Side-chain changes in a minibinder against a ClbS/DfsB family protein

A tryptophan set in a loop between a proline and a pair of glycines marks the binding site on this target, a ClbS/DfsB family four-helix bundle protein from a Chloroflexota bacterium. Nearby helices supply further tryptophans, and another loop carries an arginine. All structures and binding outcomes here come from computational prediction, and none has been measured.

Target sequence: MDERRMTSQEVSEAVTRERGRLMGAIRALGDRASTVRVTDEGWTAKDVLAHCIHWVGQIAWGMGARMEQPAWVAGVEGRPSADDWNARVVEHYRLASLEQVIKDFDRAADALAQETRARSDEQINATDAIPWGGNRPLWQQIGAETFDHWPEHTAAIEQAAARDR

Starting binder, 70 residues: MTADEVFDKLQEKVYEKLGDVKASELNIKYKLDLAYLELSEQEEYEEEEAERIVEKRASKIAAFLKRLAE

Predicted starting complex, target first:
Amino acid sequence: MDERRMTSQEVSEAVTRERGRLMGAIRALGDRASTVRVTDEGWTAKDVLAHCIHWVGQIAWGMGARMEQPAWVAGVEGRPSADDWNARVVEHYRLASLEQVIKDFDRAADALAQETRARSDEQINATDAIPWGGNRPLWQQIGAETFDHWPEHTAAIEQAAARDR
Amino acid sequence: MTADEVFDKLQEKVYEKLGDVKASELNIKYKLDLAYLELSEQEEYEEEEAERIVEKRASKIAAFLKRLAE
């Protein structure tokens, strides 16, 4: 039996831990989060945080969180890639303050954390929990947008902060 | 079957399961786009696998869209 399982508590703890590390890196930059370039594509730390809103939000919404259709998904033609979605959410927040991006990220992350805590161990390992998701355990789908995704962003932000000092 | 062929069947089945339910085209498209992104992680599907995926995902997506339309 090669299937990996996680408990609901382990998932919640991993999400909480990596959220704290990401937001710690953002707070360490402070106002510079809106100007310091973090990726080769030229995204700022604010841009990195903004794109997380999209991916965290869609998982939370699929788990049953009370959310609305994101504004940045309107007008998309064809079958968008992940890069297309990322570009659209980053553009949506281009003129928003860092404080607004943090507020919206916290709303999505809080919703995800609440839905995660509400799950039993059986539910967090179920493979049919997200209506549009694949046949993967729910914990993997959560992880892909959080504790298996955020650490590379945290590291990139920390490296950018060090270079900018 | 290719991921695109599976997705075409999924889209058709979602609309079939929605029937007369009035869900906005924007809500329908976004959920289908998210489903397509997931399907595209695998290039080829066996026919039996594709049939199971289409039925399962279409039922879940249609149910979700129906709740949004309420």

The binder lays its second helix across the site, with Tyr30 and Leu34 among the target's aromatic side chains. Its third helix covers target Pro131 and Trp132, and its first reaches target Arg79. Each round alters the template, meaning the best design so far.

Once F7Q, D33N and K60R are made in round 1, the binder is predicted to grip the target more tightly than the starting design does. In the first helix, Gln7 adds a hydrogen bond to target Arg79 that phenylalanine could not offer. Asn33 stays against target Trp85 but leaves Pro80, while Arg60 preserves the salt bridge to target Asp128. Binder Tyr30 also gains a hydrogen bond to target His54. The changes share the credit and together enter the template.

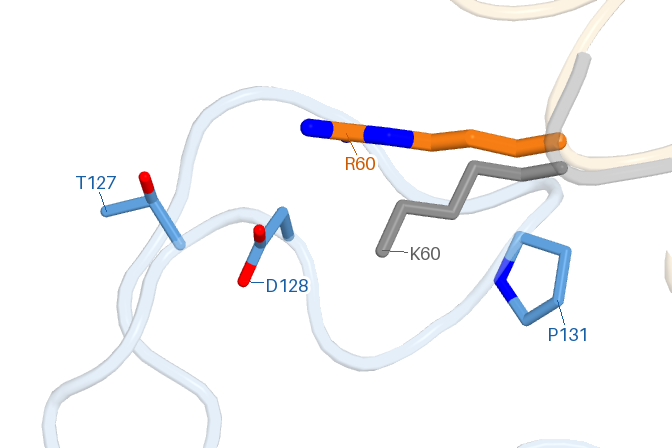
K60R beside target Asp128 and Pro131, with the old side chain gray, the new one orange and target residues blue. Here and below, any dashes link polar atoms that lie close in one sampled model; only those that persist from model to model count as bonds in the text.

Round 2 brings D8Q, N27A and L68R, probably making a much worse binder. Gln8 reduces a salt bridge with target Arg79 to a neutral hydrogen bond, and Arg68, ending the third helix, only grazes the target Trp61 that leucine rested against. Position 27 makes little contact either way. Lost charge pairing and lost nonpolar contact could both contribute.

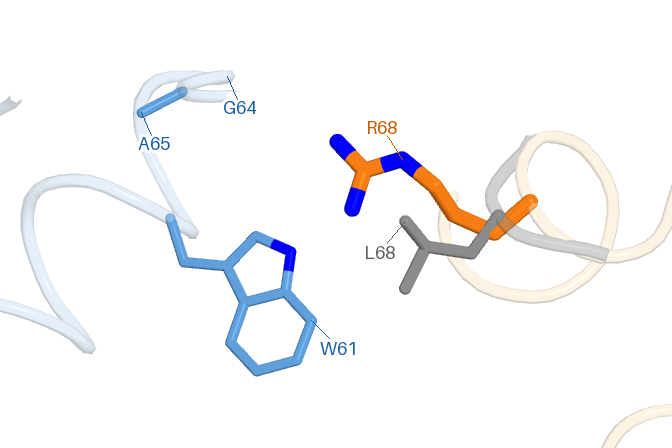
L68R near target Trp61, Gly64 and Ala65.

With L34W, R60H and F64V in round 3, predicted binding weakens sharply. Trp34 keeps leucine's partners, target Gln58 and Trp132, and adds Trp55. In the third helix, however, His60 gives up the salt bridge to target Asp128, and the small Val64 retains target Pro131 but no longer reaches Trp61 or Trp132.

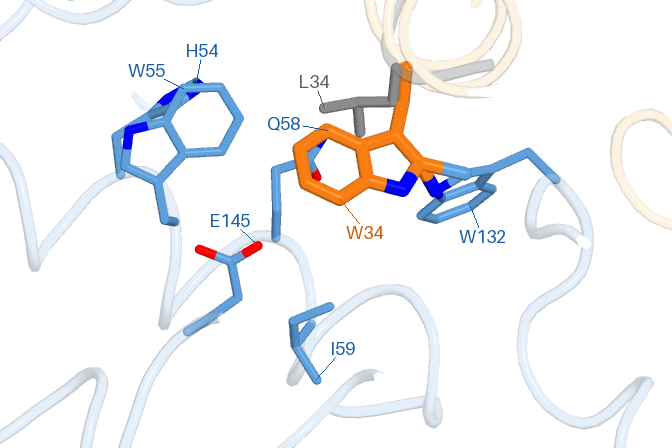
L34W among target Trp55, Gln58 and Trp132.

Once N33Q is made in round 4, the modelled grip is far looser than the template's. The longer amide keeps target Trp85 and extends to Val76, Pro80 and the backbone of Gly78. Meanwhile, binder Lys29 loses target Val76, and binder Gln7 and Gln11 lose their hydrogen bonds to target Arg79. The added length may disturb how this loop sits against the binder.

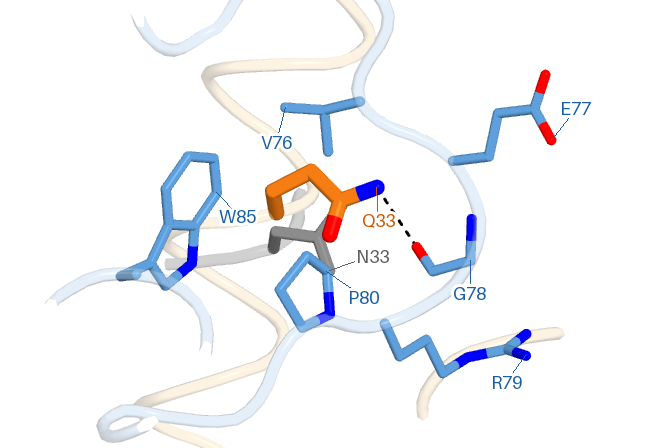
N33Q beside target Val76, Gly78, Pro80 and Trp85.

Y30L, L34G and L68M, in round 5, are expected to give a much poorer binder. Leu30 abandons target His54, Trp61 and Trp85 for the stretch from Val73 to Val76. Gly34 has no side chain to lay against target Trp132, and Met68 leaves target Trp61. The binder shifts position, plausibly because so much aromatic contact has gone.

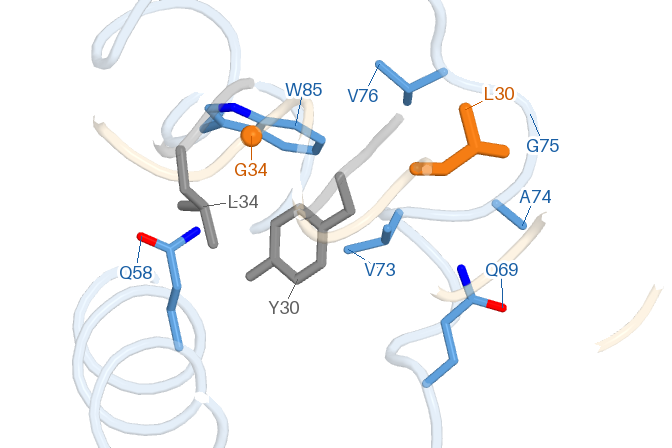
Y30L and L34G near target Gln58, Val73 and Trp85.

With L26Y in round 6, computed binding weakens. Early in the second helix, leucine touches both target Val73 and Ala74, whereas tyrosine holds only Ala74. The long, flat ring seems to suit this small nonpolar patch less well than a branched chain.

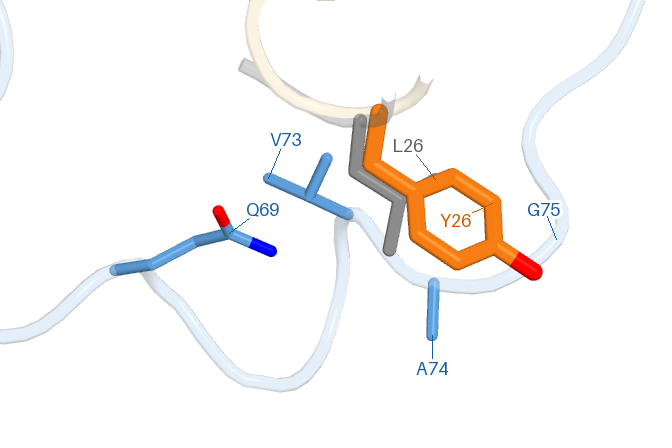
L26Y beside target Val73 and Ala74.

Once Y30I is made in round 7, the binder is expected to hold more loosely. Isoleucine keeps target Val73 and Trp85 and picks up Val76, but loses Trp61, Pro70 and the hydrogen bond to His54. Hydrophobicity alone appears insufficient in a pocket that tyrosine spans with its ring and hydroxyl.

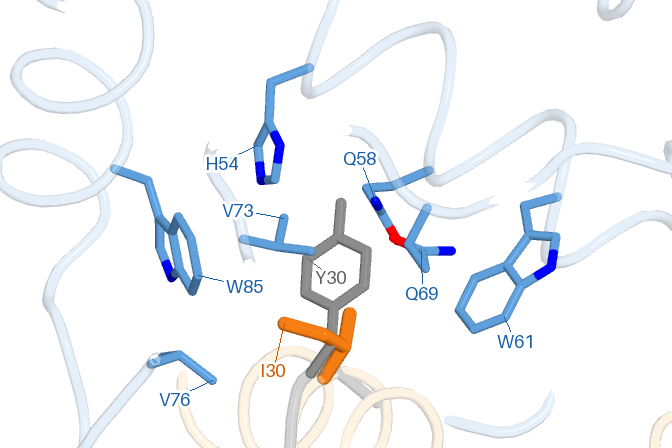
Y30I among target His54, Trp61, Val73 and Trp85.

Round 8 combines D4T, Y36W and E38H, and the prediction is a far worse binder. Thr4 makes no lasting contact, and Trp36 loses the contact tyrosine had with target Arg79. His38 trades target Gly134 for Trp132 and a hydrogen bond to Arg136. Binder Tyr30 also loses its bond to target His54, so the damage has several possible sources.

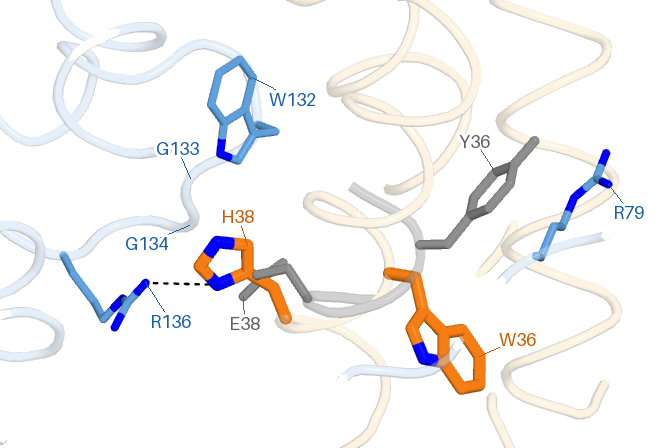
E38H and Y36W with target Arg79, Trp132, Gly133 and Arg136.

With L34Y in round 9, modelled binding falls steeply. Tyrosine meets the same target residues as leucine, Gln58 and Trp132, so its partners do not explain the result. A rigid ring with a polar tip may fit poorly at the middle of the second helix.

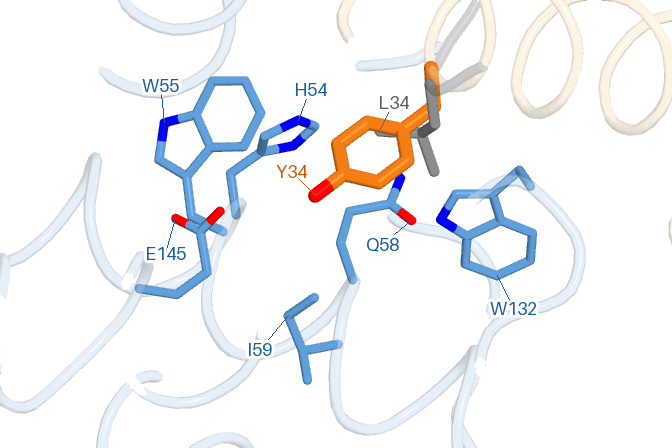
L34Y beside target Gln58 and Trp132.

Once Y30T, F64S and L68Y are made in round 10, the predicted grip loosens. Thr30 retains only target Trp61 from tyrosine's pocket, and Ser64 merely brushes target Pro131. Tyr68 keeps target Trp61 and adds Arg66, which apparently cannot make up for replacing two rings with small polar groups.

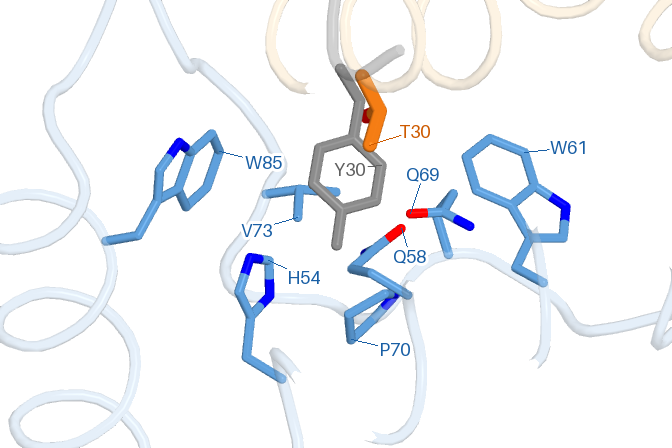
Y30T near target His54, Trp61, Val73 and Trp85.

L34Q, in round 11, probably yields a much weaker binder. Glutamine keeps both of leucine's partners and even forms a hydrogen bond to target Gln58. That bond may not repay the cost of removing water from an amide beside target Trp132. Together with the earlier substitutions, this suggests that position 34 needs both moderate size and nonpolar character.

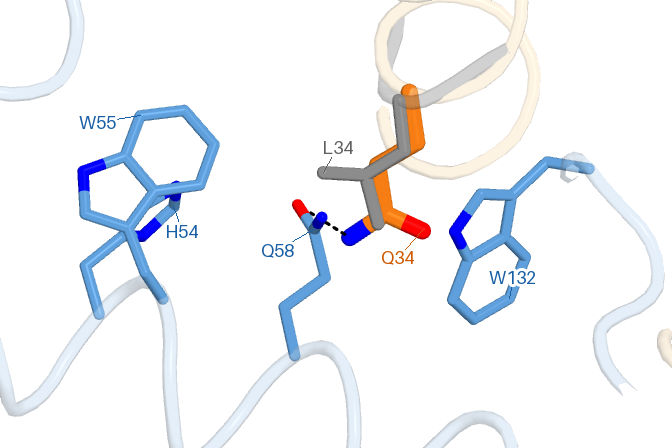
L34Q beside target Gln58 and Trp132.

With Y30E in round 12, predicted binding drops markedly. Glutamate keeps only target Val73 among tyrosine's partners and bonds to the backbone of Gly75. A carboxylate is probably ill suited to the tryptophan-lined pocket, which it largely vacates.

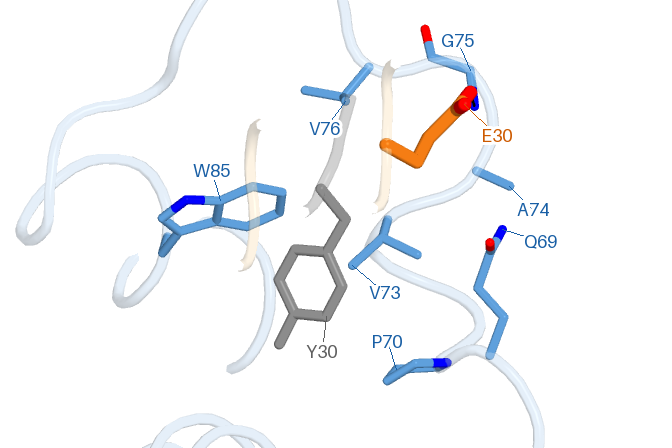
Y30E near target Val73, Gly75 and Trp85.

Once D8T, Y30W and E38D are made in round 13, the computed grip is far looser. The binder cannot be placed reliably, so no new contacts can be read. The changes remove the charge paired with target Arg79, enlarge the ring that met target His54, and shorten the side chain beside target Gly133 and Gly134.

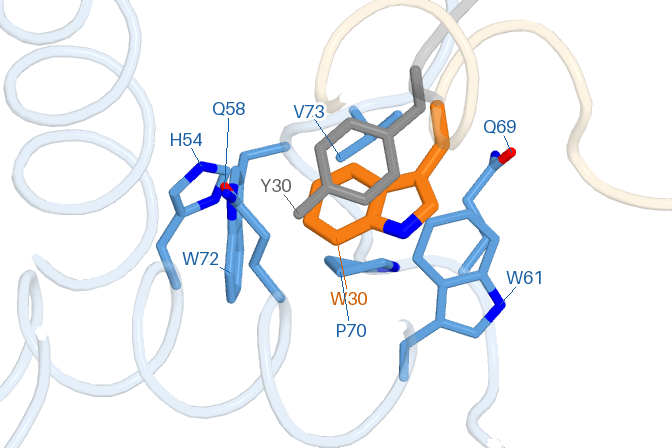
Y30W, in an uncertain placement, with target His54, Trp61 and Val73.

Round 14 introduces L26D, Y30L and Y36L, giving what is predicted to be a much worse binder. Asp26 exchanges target Val73 for a hydrogen bond to the Gly75 backbone. Leu30 touches target Gln58, Val73 and Trp85 but misses His54 and Trp61, while Leu36 maintains contact with target Arg79. Losing the tyrosine at 30 is a plausible cause, though it is not isolated here.

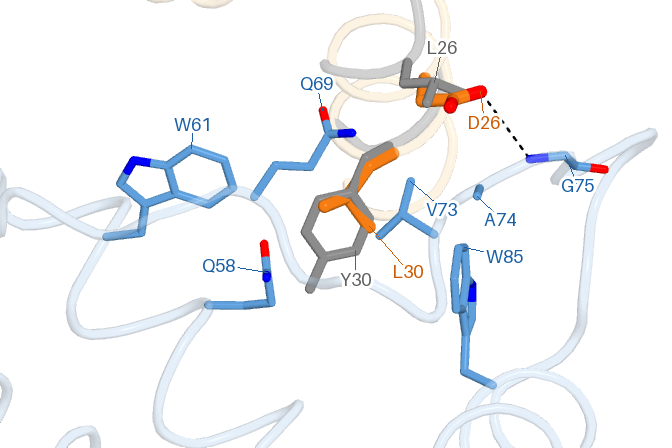
Y30L and L26D near target Gln58, Val73, Gly75 and Trp85.

With A3L, S24D and N27D in round 15, predicted binding improves. Asp27 forms a hydrogen bond to target Gln69, which asparagine only skimmed, and Asp24, in the loop before the second helix, comes close to the same residue. Leu3 stays clear of the target. Carboxylates are good acceptors for a glutamine amide, which may explain the gain, though the changes are not separated. All three are carried forward.

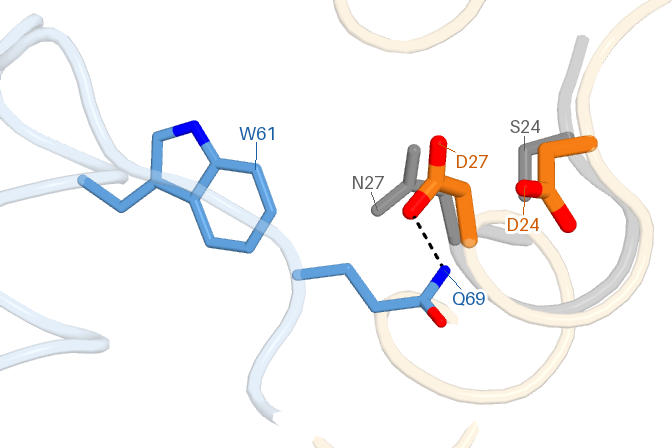
N27D and S24D beside target Trp61 and Gln69.

Once K31A is made in round 16, the binder is predicted to grip more tightly than the template does. Alanine touches target Trp61 and Trp132 just as lysine did, but without a long, charged chain. That may let the helix settle closer: binder Asp27 now meets target Trp61, Asp24 bonds to target Gln69, and Leu26 gains target Ala74. Binder Gln11 loses its hydrogen bond to target Arg79, suggesting that this bond is dispensable. Ala31 joins the template.

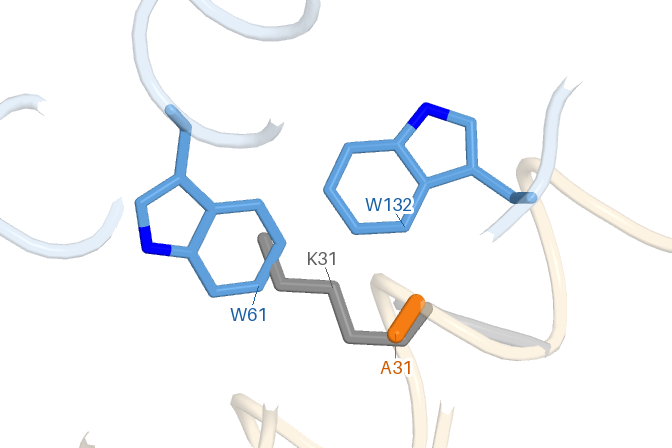
K31A beside target Trp61 and Trp132.

D24A, R60L and L68I, in round 17, are probably neutral for binding. Ala24 drops the hydrogen bond to target Gln69, Leu60 lies against target Asp128 and Pro131 as arginine did, and Ile68 still touches target Trp61. Binder Glu38 gains a salt bridge to target Arg136. These positions look tolerant, although gains and losses could cancel. The template is unchanged.

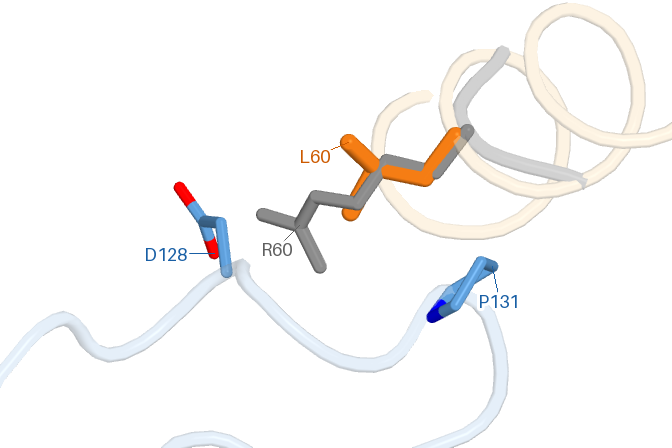
R60L beside target Asp128 and Pro131.

With Y30Q, A31R and F64L in round 18, modelled binding weakens greatly. Gln30 bonds to target Gln58 but loses His54 and Pro70. Arg31 returns a long, charged chain to target Trp61 and Trp132, and Leu64 loses both of those tryptophans, keeping only Pro131. Any of the three could be costly.

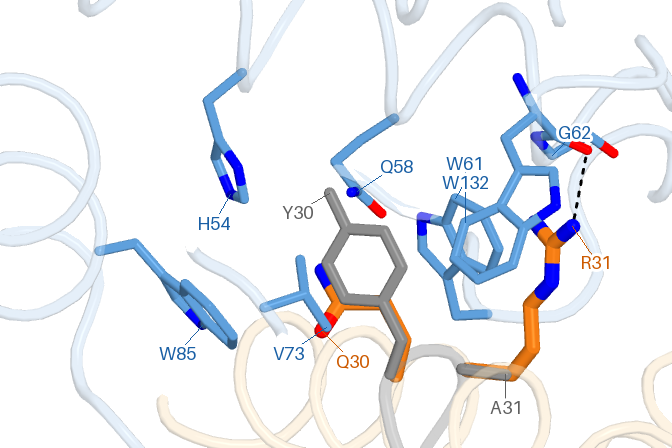
Y30Q and A31R among target His54, Gln58, Trp61 and Trp132.

Once D4G, Q7E and A35V are made in round 19, the expected grip is looser. Glu7 gains a salt bridge to target Arg79, while Gly4 makes no steady contact and may destabilize the first helix. Val35 still meets target Trp132, but binder Ala31 and Arg57 lose their packing against that ring, hinting that the larger side chain pushes it away.

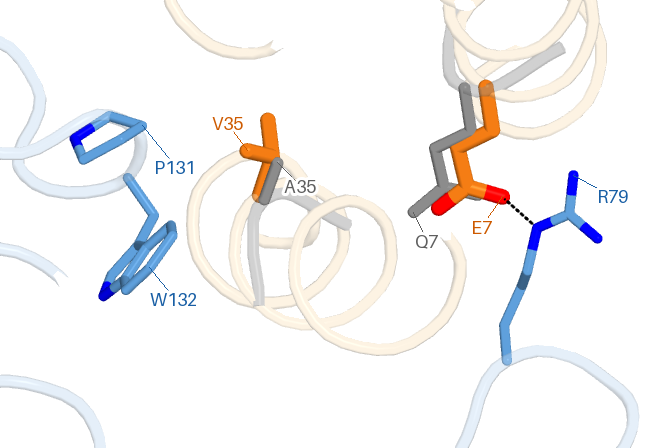
Q7E and A35V with target Arg79 and Trp132.

The best design overall is the template from round 16, carrying A3L, F7Q, S24D, N27D, K31A, D33N and K60R. It is predicted to bind far better than the starting design, and its interface is modelled with confidence.

Final binder: MTLDEVQDKLQEKVYEKLGDVKADELDIKYALNLAYLELSEQEEYEEEEAERIVEKRASRIAAFLKRLAE

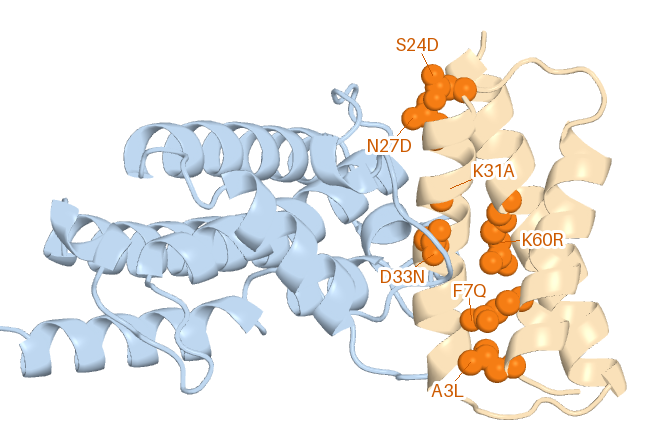
The final complex, with the target pale blue, the binder pale orange and side chains that differ from the start as orange spheres.

The predictions favor a largely nonpolar second helix fitted closely to the target's tryptophans. Position 30 is best served by tyrosine, which spans target Trp61, Pro70, Val73 and Trp85 and bonds to His54. Position 34 favors leucine against target Gln58 and Trp132, with alanine nearby at 31 and, less certainly, at 35. Leucine suits position 26, and asparagine is preferred to glutamine at 33. In the third helix, Phe64 bridges target Trp61 and Trp132, and every design replacing it scores worse, though always alongside other changes.

At the rim, the predictions are consistent with aspartate at 27 facing target Gln69, aspartate at 8 paired with target Arg79, and an aliphatic residue at 68 against target Trp61. They disfavor replacing Tyr30, putting a ring or a polar group at 34, and keeping a long, charged chain at 31. An added hydrogen bond or salt bridge is no assurance of better predicted binding, especially where the fit against the tryptophans suffers.